Side-chain preferences of an antibody Fv modelled against a DUF1653 domain-containing protein

The target is a DUF1653 domain-containing protein from unclassified Caudoviricetes, possibly a single domain of it, with the sequence: MTNNPITTSRVLHYKPRNTNYRMLHHNVKIKSSDGSWELGCVYQDKDSGNIYTRPYSMFDIGNWEIVK

The starting Fv has the sequence: VH: EVQLQESGPSLVKPSQTLSLTCSVTGDSISSDDLNWIRKFPGNKLEYMGYISGYGSTHYNPSLKSRISITRDTSKNQYYLQLNSVTTEDTATYYCARNGRDVWLGYWGQGTTLTVSS VL: DVLMTQTPLSLPVSLGDQASISCRSSQSLIDDFDDNVLEWYLQKPGQSPKLLIYKADERDSGVPDRFSGSGSGTDFTLKISRVEAEDLGVYYCFQFLNNKYTFGAGTKLELK

Co-folded model of the target and the binder:
Amino acid sequence: MTNNPITTSRVLHYKPRNTNYRMLHHNVKIKSSDGSWELGCVYQDKDSGNIYTRPYSMFDIGNWEIVK
Amino acid sequence: EVQLQESGPSLVKPSQTLSLTCSVTGDSISSDDLNWIRKFPGNKLEYMGYISGYGSTHYNPSLKSRISITRDTSKNQYYLQLNSVTTEDTATYYCARNGRDVWLGYWGQGTTLTVSS
Amino acid sequence: DVLMTQTPLSLPVSLGDQASISCRSSQSLIDDFDDNVLEWYLQKPGQSPKLLIYKADERDSGVPDRFSGSGSGTDFTLKISRVEAEDLGVYYCFQFLNNKYTFGAGTKLELK
Repeated sequence: MTNNPITTSRVLHYKPRNTNYRMLHHNVKIKSSDGSWELGCVYQDKDSGNIYTRPYSMFDIGNWEIVK
Repeated sequence: EVQLQESGPSLVKPSQTLSLTCSVTGDSISSDDLNWIRKFPGNKLEYMGYISGYGSTHYNPSLKSRISITRDTSKNQYYLQLNSVTTEDTATYYCARNGRDVWLGYWGQGTTLTVSS
Repeated sequence: DVLMTQTPLSLPVSLGDQASISCRSSQSLIDDFDDNVLEWYLQKPGQSPKLLIYKADERDSGVPDRFSGSGSGTDFTLKISRVEAEDLGVYYCFQFLNNKYTFGAGTKLELK
């Protein structure tokens, strides 16, 4: 977690879809159905406007590029 | 319509460096990734690598010590350099550009390179 | 490394036949958004490869509906309901998950 550069990013690029995302919130506490809490983020597709949330642990780092 | 065109020598001697250029034109020019692919005799395709719209590169591990992909954004040109070629590098070389949701959406015509003494 | 096993390598057909081409991945190709990062390409004689199918089952613009893709995870199929002369050539599957990029070996669709 401490060395994951996604945690301080403002824009991400997702390579498989060639899409860009604006990071709306970092360090969000996300409650899983198993009762555990994980840190994650909220981000928005710059084109569609769709908003997503995801724990940081669920990013497949090889699919993402940090733009800024 | 996006158009891509490869150019460079058709013949290179073993141990030399192959240098190819991909020129991109069209109304929908973007900062998307630019890829290099080659087709060997016998129809096998090999993905070589890309340069991203943000300037980062990725190379096929089998080529990593020999390959360099660069670009000149002011000319809309992309470059492939492959060092220390052998006859096994004889292939048709393509550049290809990503599209939305699609990796290799636009392809050049290809340029055939023979490595022979 | 992700291995892509494509079968058959040669598929002789008569015009009007149904054709089916298989591609199997050594790893699941499901991405961060639950899409399959699997594409199908056709290279006709004397031409560059062209995209047919993306996300395993989505036809690219202008691709006839006789082409259909199916499958998920590790097993994928491209079907042509009625082969036409313009469909002859070499078909390739391609995966690009997790910064790994692999083509299948190709399937040559040719007349008997």

All structures and binding effects described here are computed, and none has been tested by experiment. Antibody residues are marked heavy or light, and unmarked residues belong to the target. Numbering runs sequentially along each chain rather than following an antibody scheme.

The site centres on two target segments, H13 to Y21 and M58 to V67. In the starting design, which is the first lead, the second heavy-chain hypervariable loop (CDR-H2) faces H13, K15, N20, E65 and V67, while CDR-H3 runs along K15 to T19. In CDR-L1, light D32 forms hydrogen bonds with Y14, R54, D60, N63 and W64, and light F33 lies among Y14, R17, Y52 and W64. CDR-L3 meets K15, P16 and the stretch from D60 to N63.

1. The first design combines heavy S31D with heavy Y54F and is predicted to be neutral. Heavy position 31, in CDR-H1, makes no lasting contact as either serine or aspartate. At heavy position 54, removing the hydroxyl costs the hydrogen bond to N20, but the ring stays against H13 and V67 and also meets E65, which suggests that the ring matters more than its hydroxyl. The starting design remains the current lead.

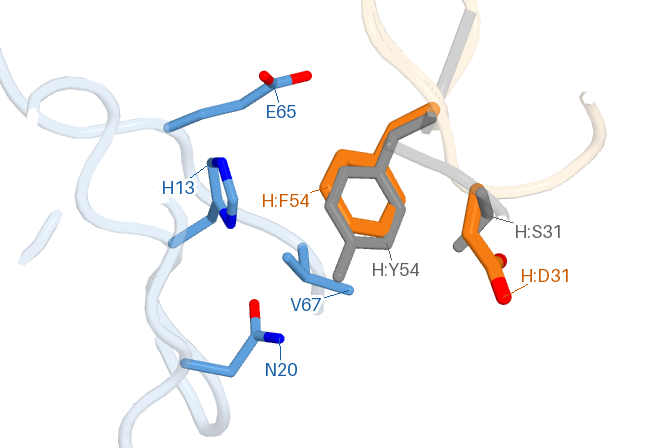
Heavy Y54F and heavy S31D are shown with H13, N20, E65 and V67, with old side chains in gray, new ones in orange and target residues in blue. Dashes in these pictures mark polar contacts in a single prediction; the text counts only contacts that most of the models share.

2. With heavy R100T, light D35S and light L97F, predicted binding is essentially unchanged. In CDR-H3, threonine gives up the arginine's salt bridges to D45 and D47 and its contact with T19. Light F97 rests against D60 and N63, where leucine only grazed N63, and light N98 gains a hydrogen bond to the G62 backbone. Light position 35 stays at the fringe of R17. Either the gains offset the losses or the salt bridges contribute little. None of the replacements is kept.

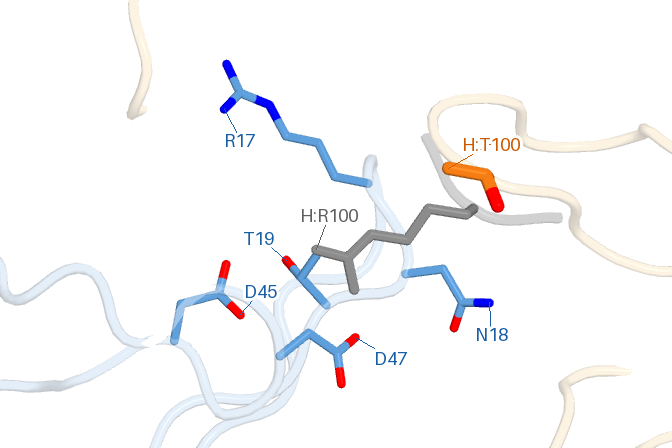
Heavy R100T is shown with R17, N18, T19, D45 and D47.

3. Heavy S52Q, heavy Y54E and heavy D101I together are predicted to be strongly deleterious. In the current lead, heavy S52 hydrogen-bonds to E65, heavy Y54 covers H13 and V67, and heavy D101 pairs backbone to backbone with R17. The new complex cannot be modelled reliably, so its contacts are unknown. A carboxylate replacing a ring beside E65 is one plausible liability. The design is set aside.

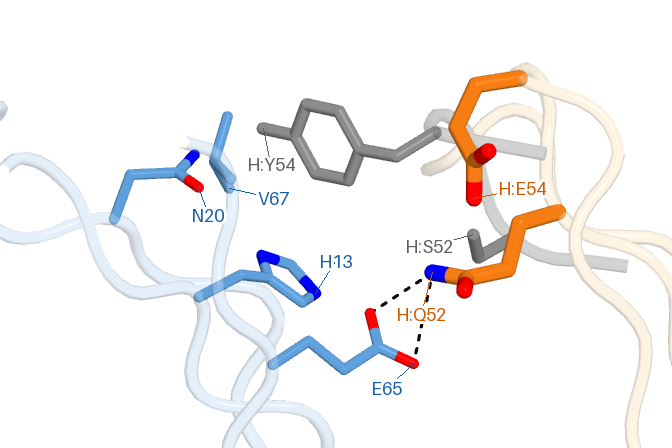
Heavy Y54E and heavy S52Q are shown with H13, N20, E65 and V67.

4. A design carrying only light F33M is predicted to bind more weakly. Methionine still reaches Y14, R17 and W64 but loses Y52. A flexible thioether probably fills this largely aromatic pocket less well than a flat ring does. Elsewhere, light N98 gains a hydrogen bond to the G62 backbone, and heavy D33 approaches the similarly charged E65. Light F33 is retained.

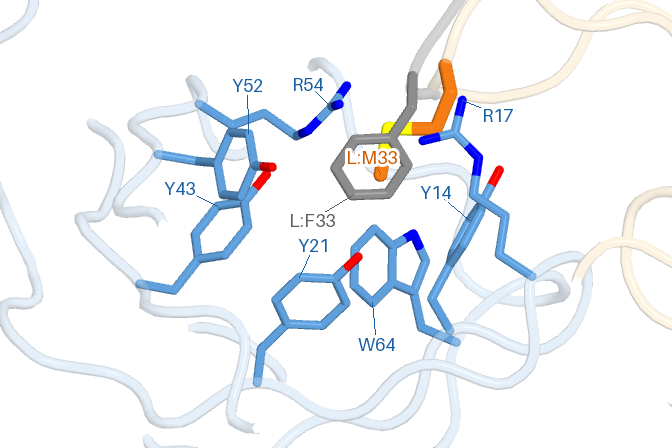
Light F33M is shown with Y14, R17, Y52, W64 and their neighbours.

5. For heavy D32E with light F33G, the predicted effect is strongly negative. Heavy D32 hydrogen-bonds to N18 in the current lead, but no dependable structure shows what the longer glutamate does. Glycine removes the light-chain ring altogether and may loosen CDR-L1. That reading agrees with design 4, although the two replacements cannot be separated. Neither is carried forward.

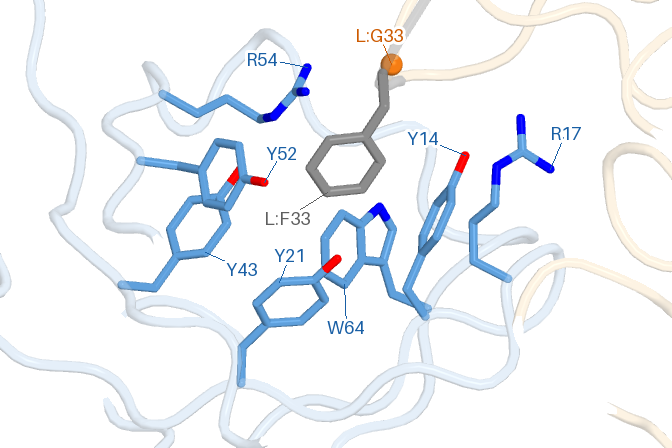
Light F33G is shown with Y14, R17, Y21, Y52 and W64.

6. The single replacement heavy W103Y is predicted to be beneficial. In CDR-H3, tryptophan lay against K15 and P16, whereas tyrosine only brushes K15. Light K55 now contacts R17, and heavy D33 sits near the like charge of E65. These contacts do not readily explain the gain, though the smaller ring may let the surrounding loops settle more comfortably. This design becomes the current lead.

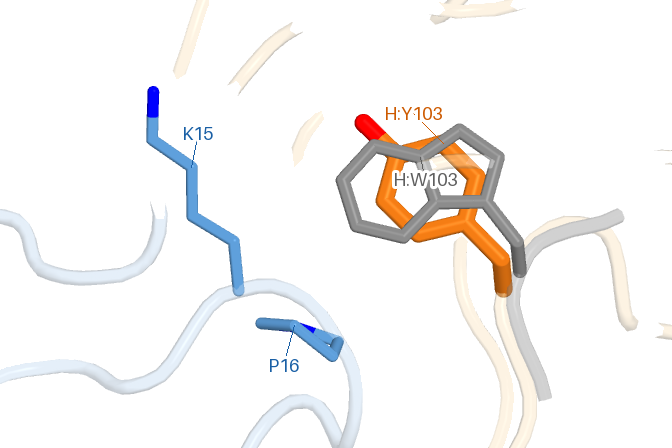
Heavy W103Y is shown with K15 and P16.

7. Light N99W sharply reduces predicted binding. The CDR-L3 asparagine hydrogen-bonds to K15, while tryptophan instead lies against G62 and bonds to its backbone. An indole has no carbonyl oxygen to offer the lysine, and its bulk may suit this polar spot poorly. The current lead keeps light N99.

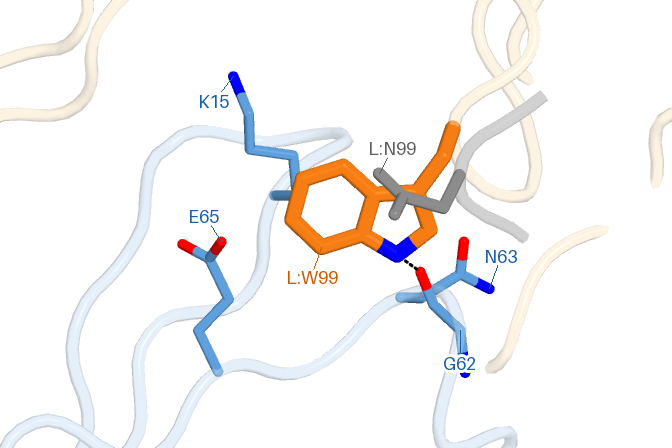
Light N99W is shown with K15, G62, N63 and E65.

8. With heavy D32N, heavy Y54F and light F96Y, predicted binding is improved. Heavy position 32 loses its hydrogen bond to N18, heavy F54 adds N20 to the ring's contacts with H13, E65 and V67, and light Y96 stays against P16. Nearby, heavy D33 exchanges its closeness to E65 for a hydrogen bond to H13 and a salt bridge with K15, and K15 bonds to heavy Y103 instead of heavy Y50. Better charge pairing may underlie the gain, but no single replacement can be credited. All three enter the current lead.

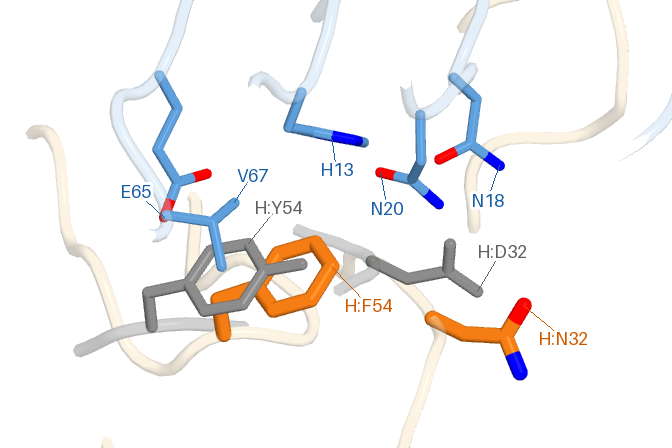
Heavy Y54F and heavy D32N are shown with H13, N18, N20, E65 and V67.

9. The design with heavy G99Y, light D31Y and light Y96I is predicted to bind far more weakly. Beforehand, heavy G99 sits just within reach of R17 and N18, light D31 hydrogen-bonds to Y14, and light Y96 leans on P16. Afterwards, the placement of the antibody is uncertain. The new tyrosines could crowd the interface, and isoleucine offers the proline no aromatic face, but both explanations are conjecture. The current lead stands.

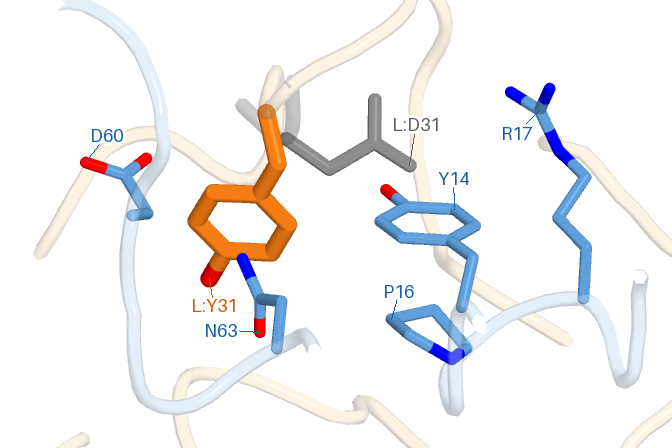
Light D31Y is shown with Y14, P16, R17, D60 and N63.

10. Heavy D101W, light L97R and light N98H have a strongly negative predicted effect. In the current lead, heavy D101 and light N98 make backbone hydrogen bonds to R17 and N63, respectively, and light L97 skims N63. Larger side chains might disturb the loop shapes that support those bonds, but the resulting model is too uncertain to show a cause. The replacements are discarded.

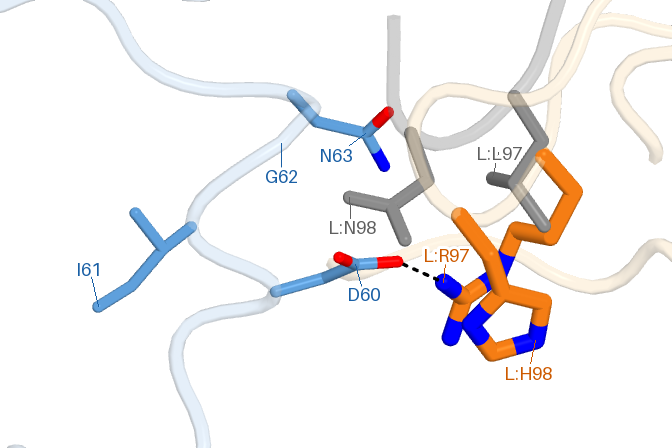
Light N98H and light L97R are shown with D60, I61, G62 and N63.

11. Combining heavy Y50D, heavy F54W and light F33Q is predicted to be highly deleterious. Heavy D50 forms a salt bridge with K15, which the tyrosine simply lay against, but K15 loses its links to heavy D33 and heavy Y103. Heavy W54 keeps H13, N20 and V67 and loses E65. Light Q33 hydrogen-bonds to R17 and Y21 but no longer reaches Y52 or W64. The new polar bonds, including those from light N99 to K15 and G62, apparently cannot repay these losses. The current lead is unchanged.

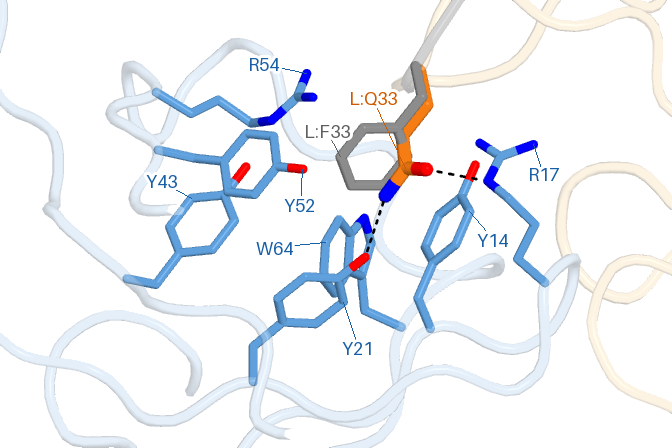
Light F33Q is shown with Y14, R17, Y21, Y52 and W64.

12. Predicted binding is reduced by heavy D101R alone. The arginine gains a salt bridge with D45, but it loses the backbone hydrogen bond to R17 and brings a positive charge close to that residue. Heavy Y103 also parts from K15, and heavy F54 from N20. Repulsion and a shift in CDR-H3 probably outweigh the new ion pair. Heavy D101 is retained.

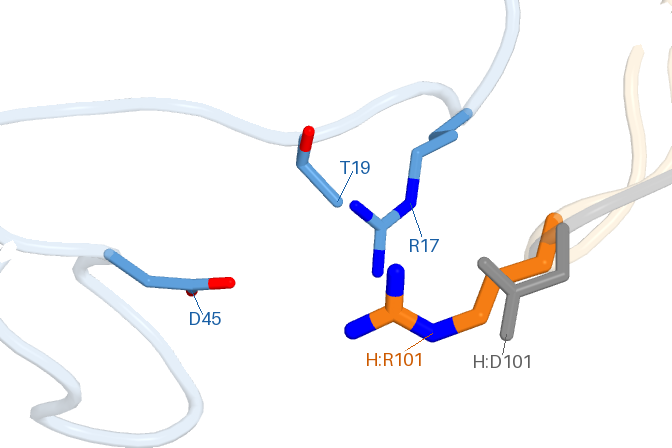
Heavy D101R is shown with R17, T19 and D45.

13. The design with heavy D33T and heavy S52N is predicted to bind more tightly. Heavy T33 hydrogen-bonds to N18 in place of the aspartate's bonds to H13 and K15, and heavy N52 preserves the hydrogen bond to E65. The backbone of heavy S31 also engages N18, and light N99 settles against K15. Contacts lapse between heavy Y50 and K15, heavy F54 and E65, and heavy D101 and R17. Anchoring CDR-H1 on N18 may be worth more than the lost salt bridge, though neither replacement is tested alone. Both pass into the current lead.

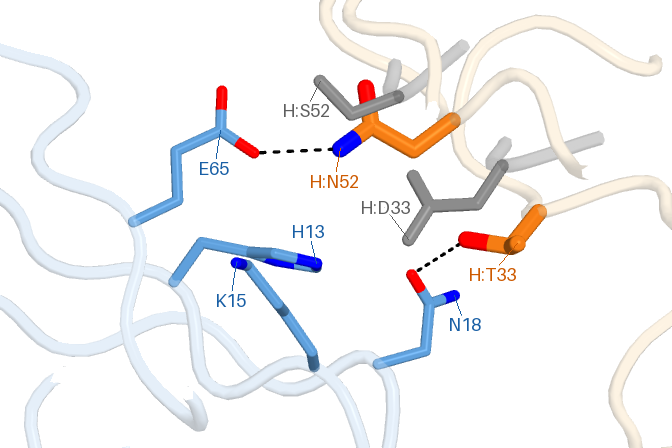
Heavy D33T and heavy S52N are shown with H13, K15, N18 and E65.

14. With heavy N52W, heavy Y103H and light L97N, predicted binding is greatly reduced. Heavy W52 bonds to H13 and spreads over H13, E65 and V67, but the hydrogen bond to E65 disappears and heavy F54 loses H13 and N20, as though the rings compete for one surface. Heavy H103 lacks the tyrosine's contact with P16, while light N97 turns a marginal contact with N63 into a hydrogen bond. The loss cannot be assigned to one replacement, and none is kept.

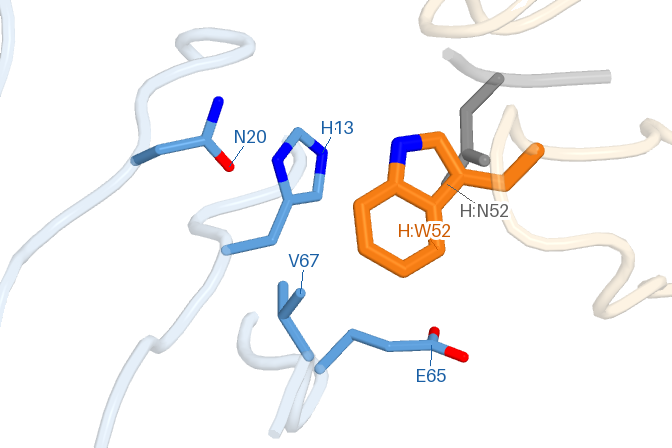
Heavy N52W is shown with H13, N20, E65 and V67.

15. The predicted effect of heavy N52L with light Y96W is strongly negative. No trustworthy arrangement of the complex emerges, so only chemical inference is possible. The leucine side chain cannot reproduce the asparagine's hydrogen bond to E65, and tryptophan may be too large for the tyrosine's place against P16. The current lead stays as it is.

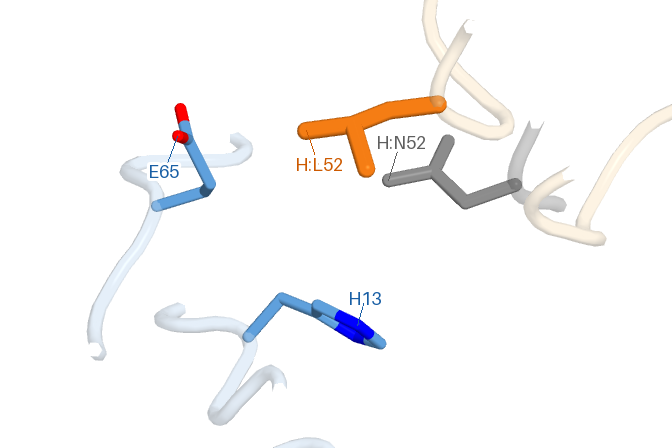
Heavy N52L is shown with H13 and E65.

16. On its own, heavy Y103A is predicted to be strongly deleterious. Tyrosine rests against P16 in the current lead, whereas alanine makes no persistent contact, and a new contact between light V37 and P16 does not appear to compensate. Taken with design 6, this suggests that the position needs a ring of suitable size, with tyrosine fitting better than tryptophan. Heavy Y103 is retained.

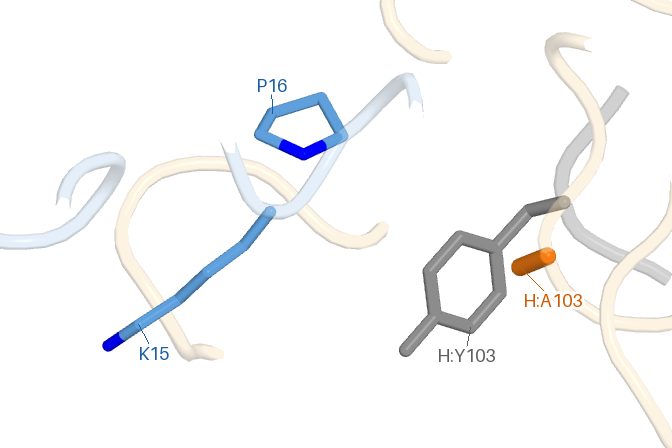
Heavy Y103A is shown with K15 and P16.

17. Heavy N52V gives a design that is predicted to bind much more weakly. Valine forfeits the hydrogen bond to E65 and only grazes H13. Heavy S31 also loses N18, and heavy F54 shifts from N20 to E65. Because the replacement is isolated, it supports the inference that this position needs a compact hydrogen-bond donor. It is not adopted.

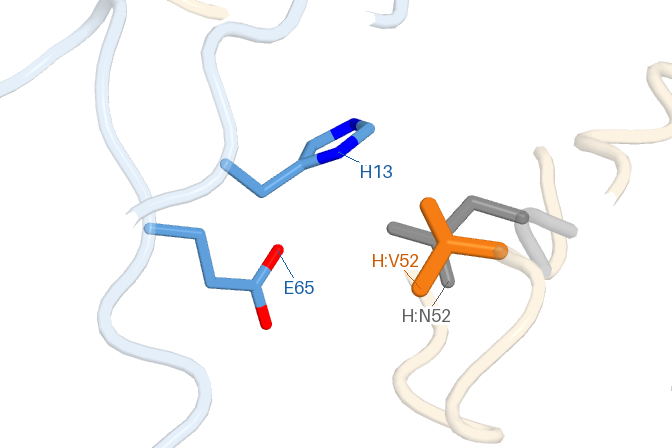
Heavy N52V is shown with H13 and E65.

Design 13 is the best overall, with a confidently modelled interface and predicted binding far better than that of the starting Fv. It carries heavy D32N, heavy D33T, heavy S52N, heavy Y54F, heavy W103Y and light F96Y.

Its sequence is: VH: EVQLQESGPSLVKPSQTLSLTCSVTGDSISSNTLNWIRKFPGNKLEYMGYINGFGSTHYNPSLKSRISITRDTSKNQYYLQLNSVTTEDTATYYCARNGRDVYLGYWGQGTTLTVSS VL: DVLMTQTPLSLPVSLGDQASISCRSSQSLIDDFDDNVLEWYLQKPGQSPKLLIYKADERDSGVPDRFSGSGSGTDFTLKISRVEAEDLGVYYCFQYLNNKYTFGAGTKLELK

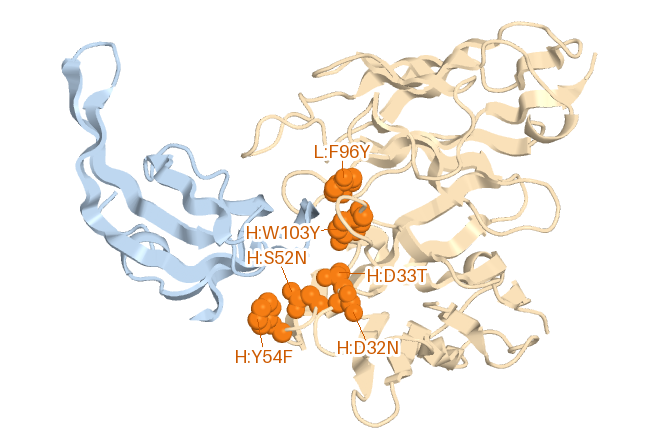
The whole final complex is shown with the target in pale blue, the antibody in pale orange and the side chains that differ from the start as orange spheres.

Taken together, the predictions favor a binder that sets moderately sized aromatic rings among compact polar side chains. The preferred rings are phenylalanine at light position 33, in the pocket of Y14, R17, Y52 and W64, and tyrosine at heavy position 103, beside P16. Phenylalanine or tyrosine also suits heavy position 54, over H13 and V67, and light position 96, against P16, although these positions are varied only in combinations. At the polar positions, the predictions favor asparagine or serine at heavy position 52 to bond with E65, asparagine at light position 99 beside K15, and, in company with heavy N52, threonine at heavy position 33 facing N18. Light D31 and light D32 hold Y14 and its surroundings, and heavy S56 bonds to E65, but their importance is inferred mainly from their modelled contacts.

The predictions disfavor removing the ring at light position 33 or heavy position 103, placing a hydrophobic residue at heavy position 52 or tryptophan at light position 99, and bringing arginine close to R17 at heavy position 101. A new salt bridge or a larger side chain is not in itself expected to tighten binding, particularly when it draws neighbouring residues away from the target.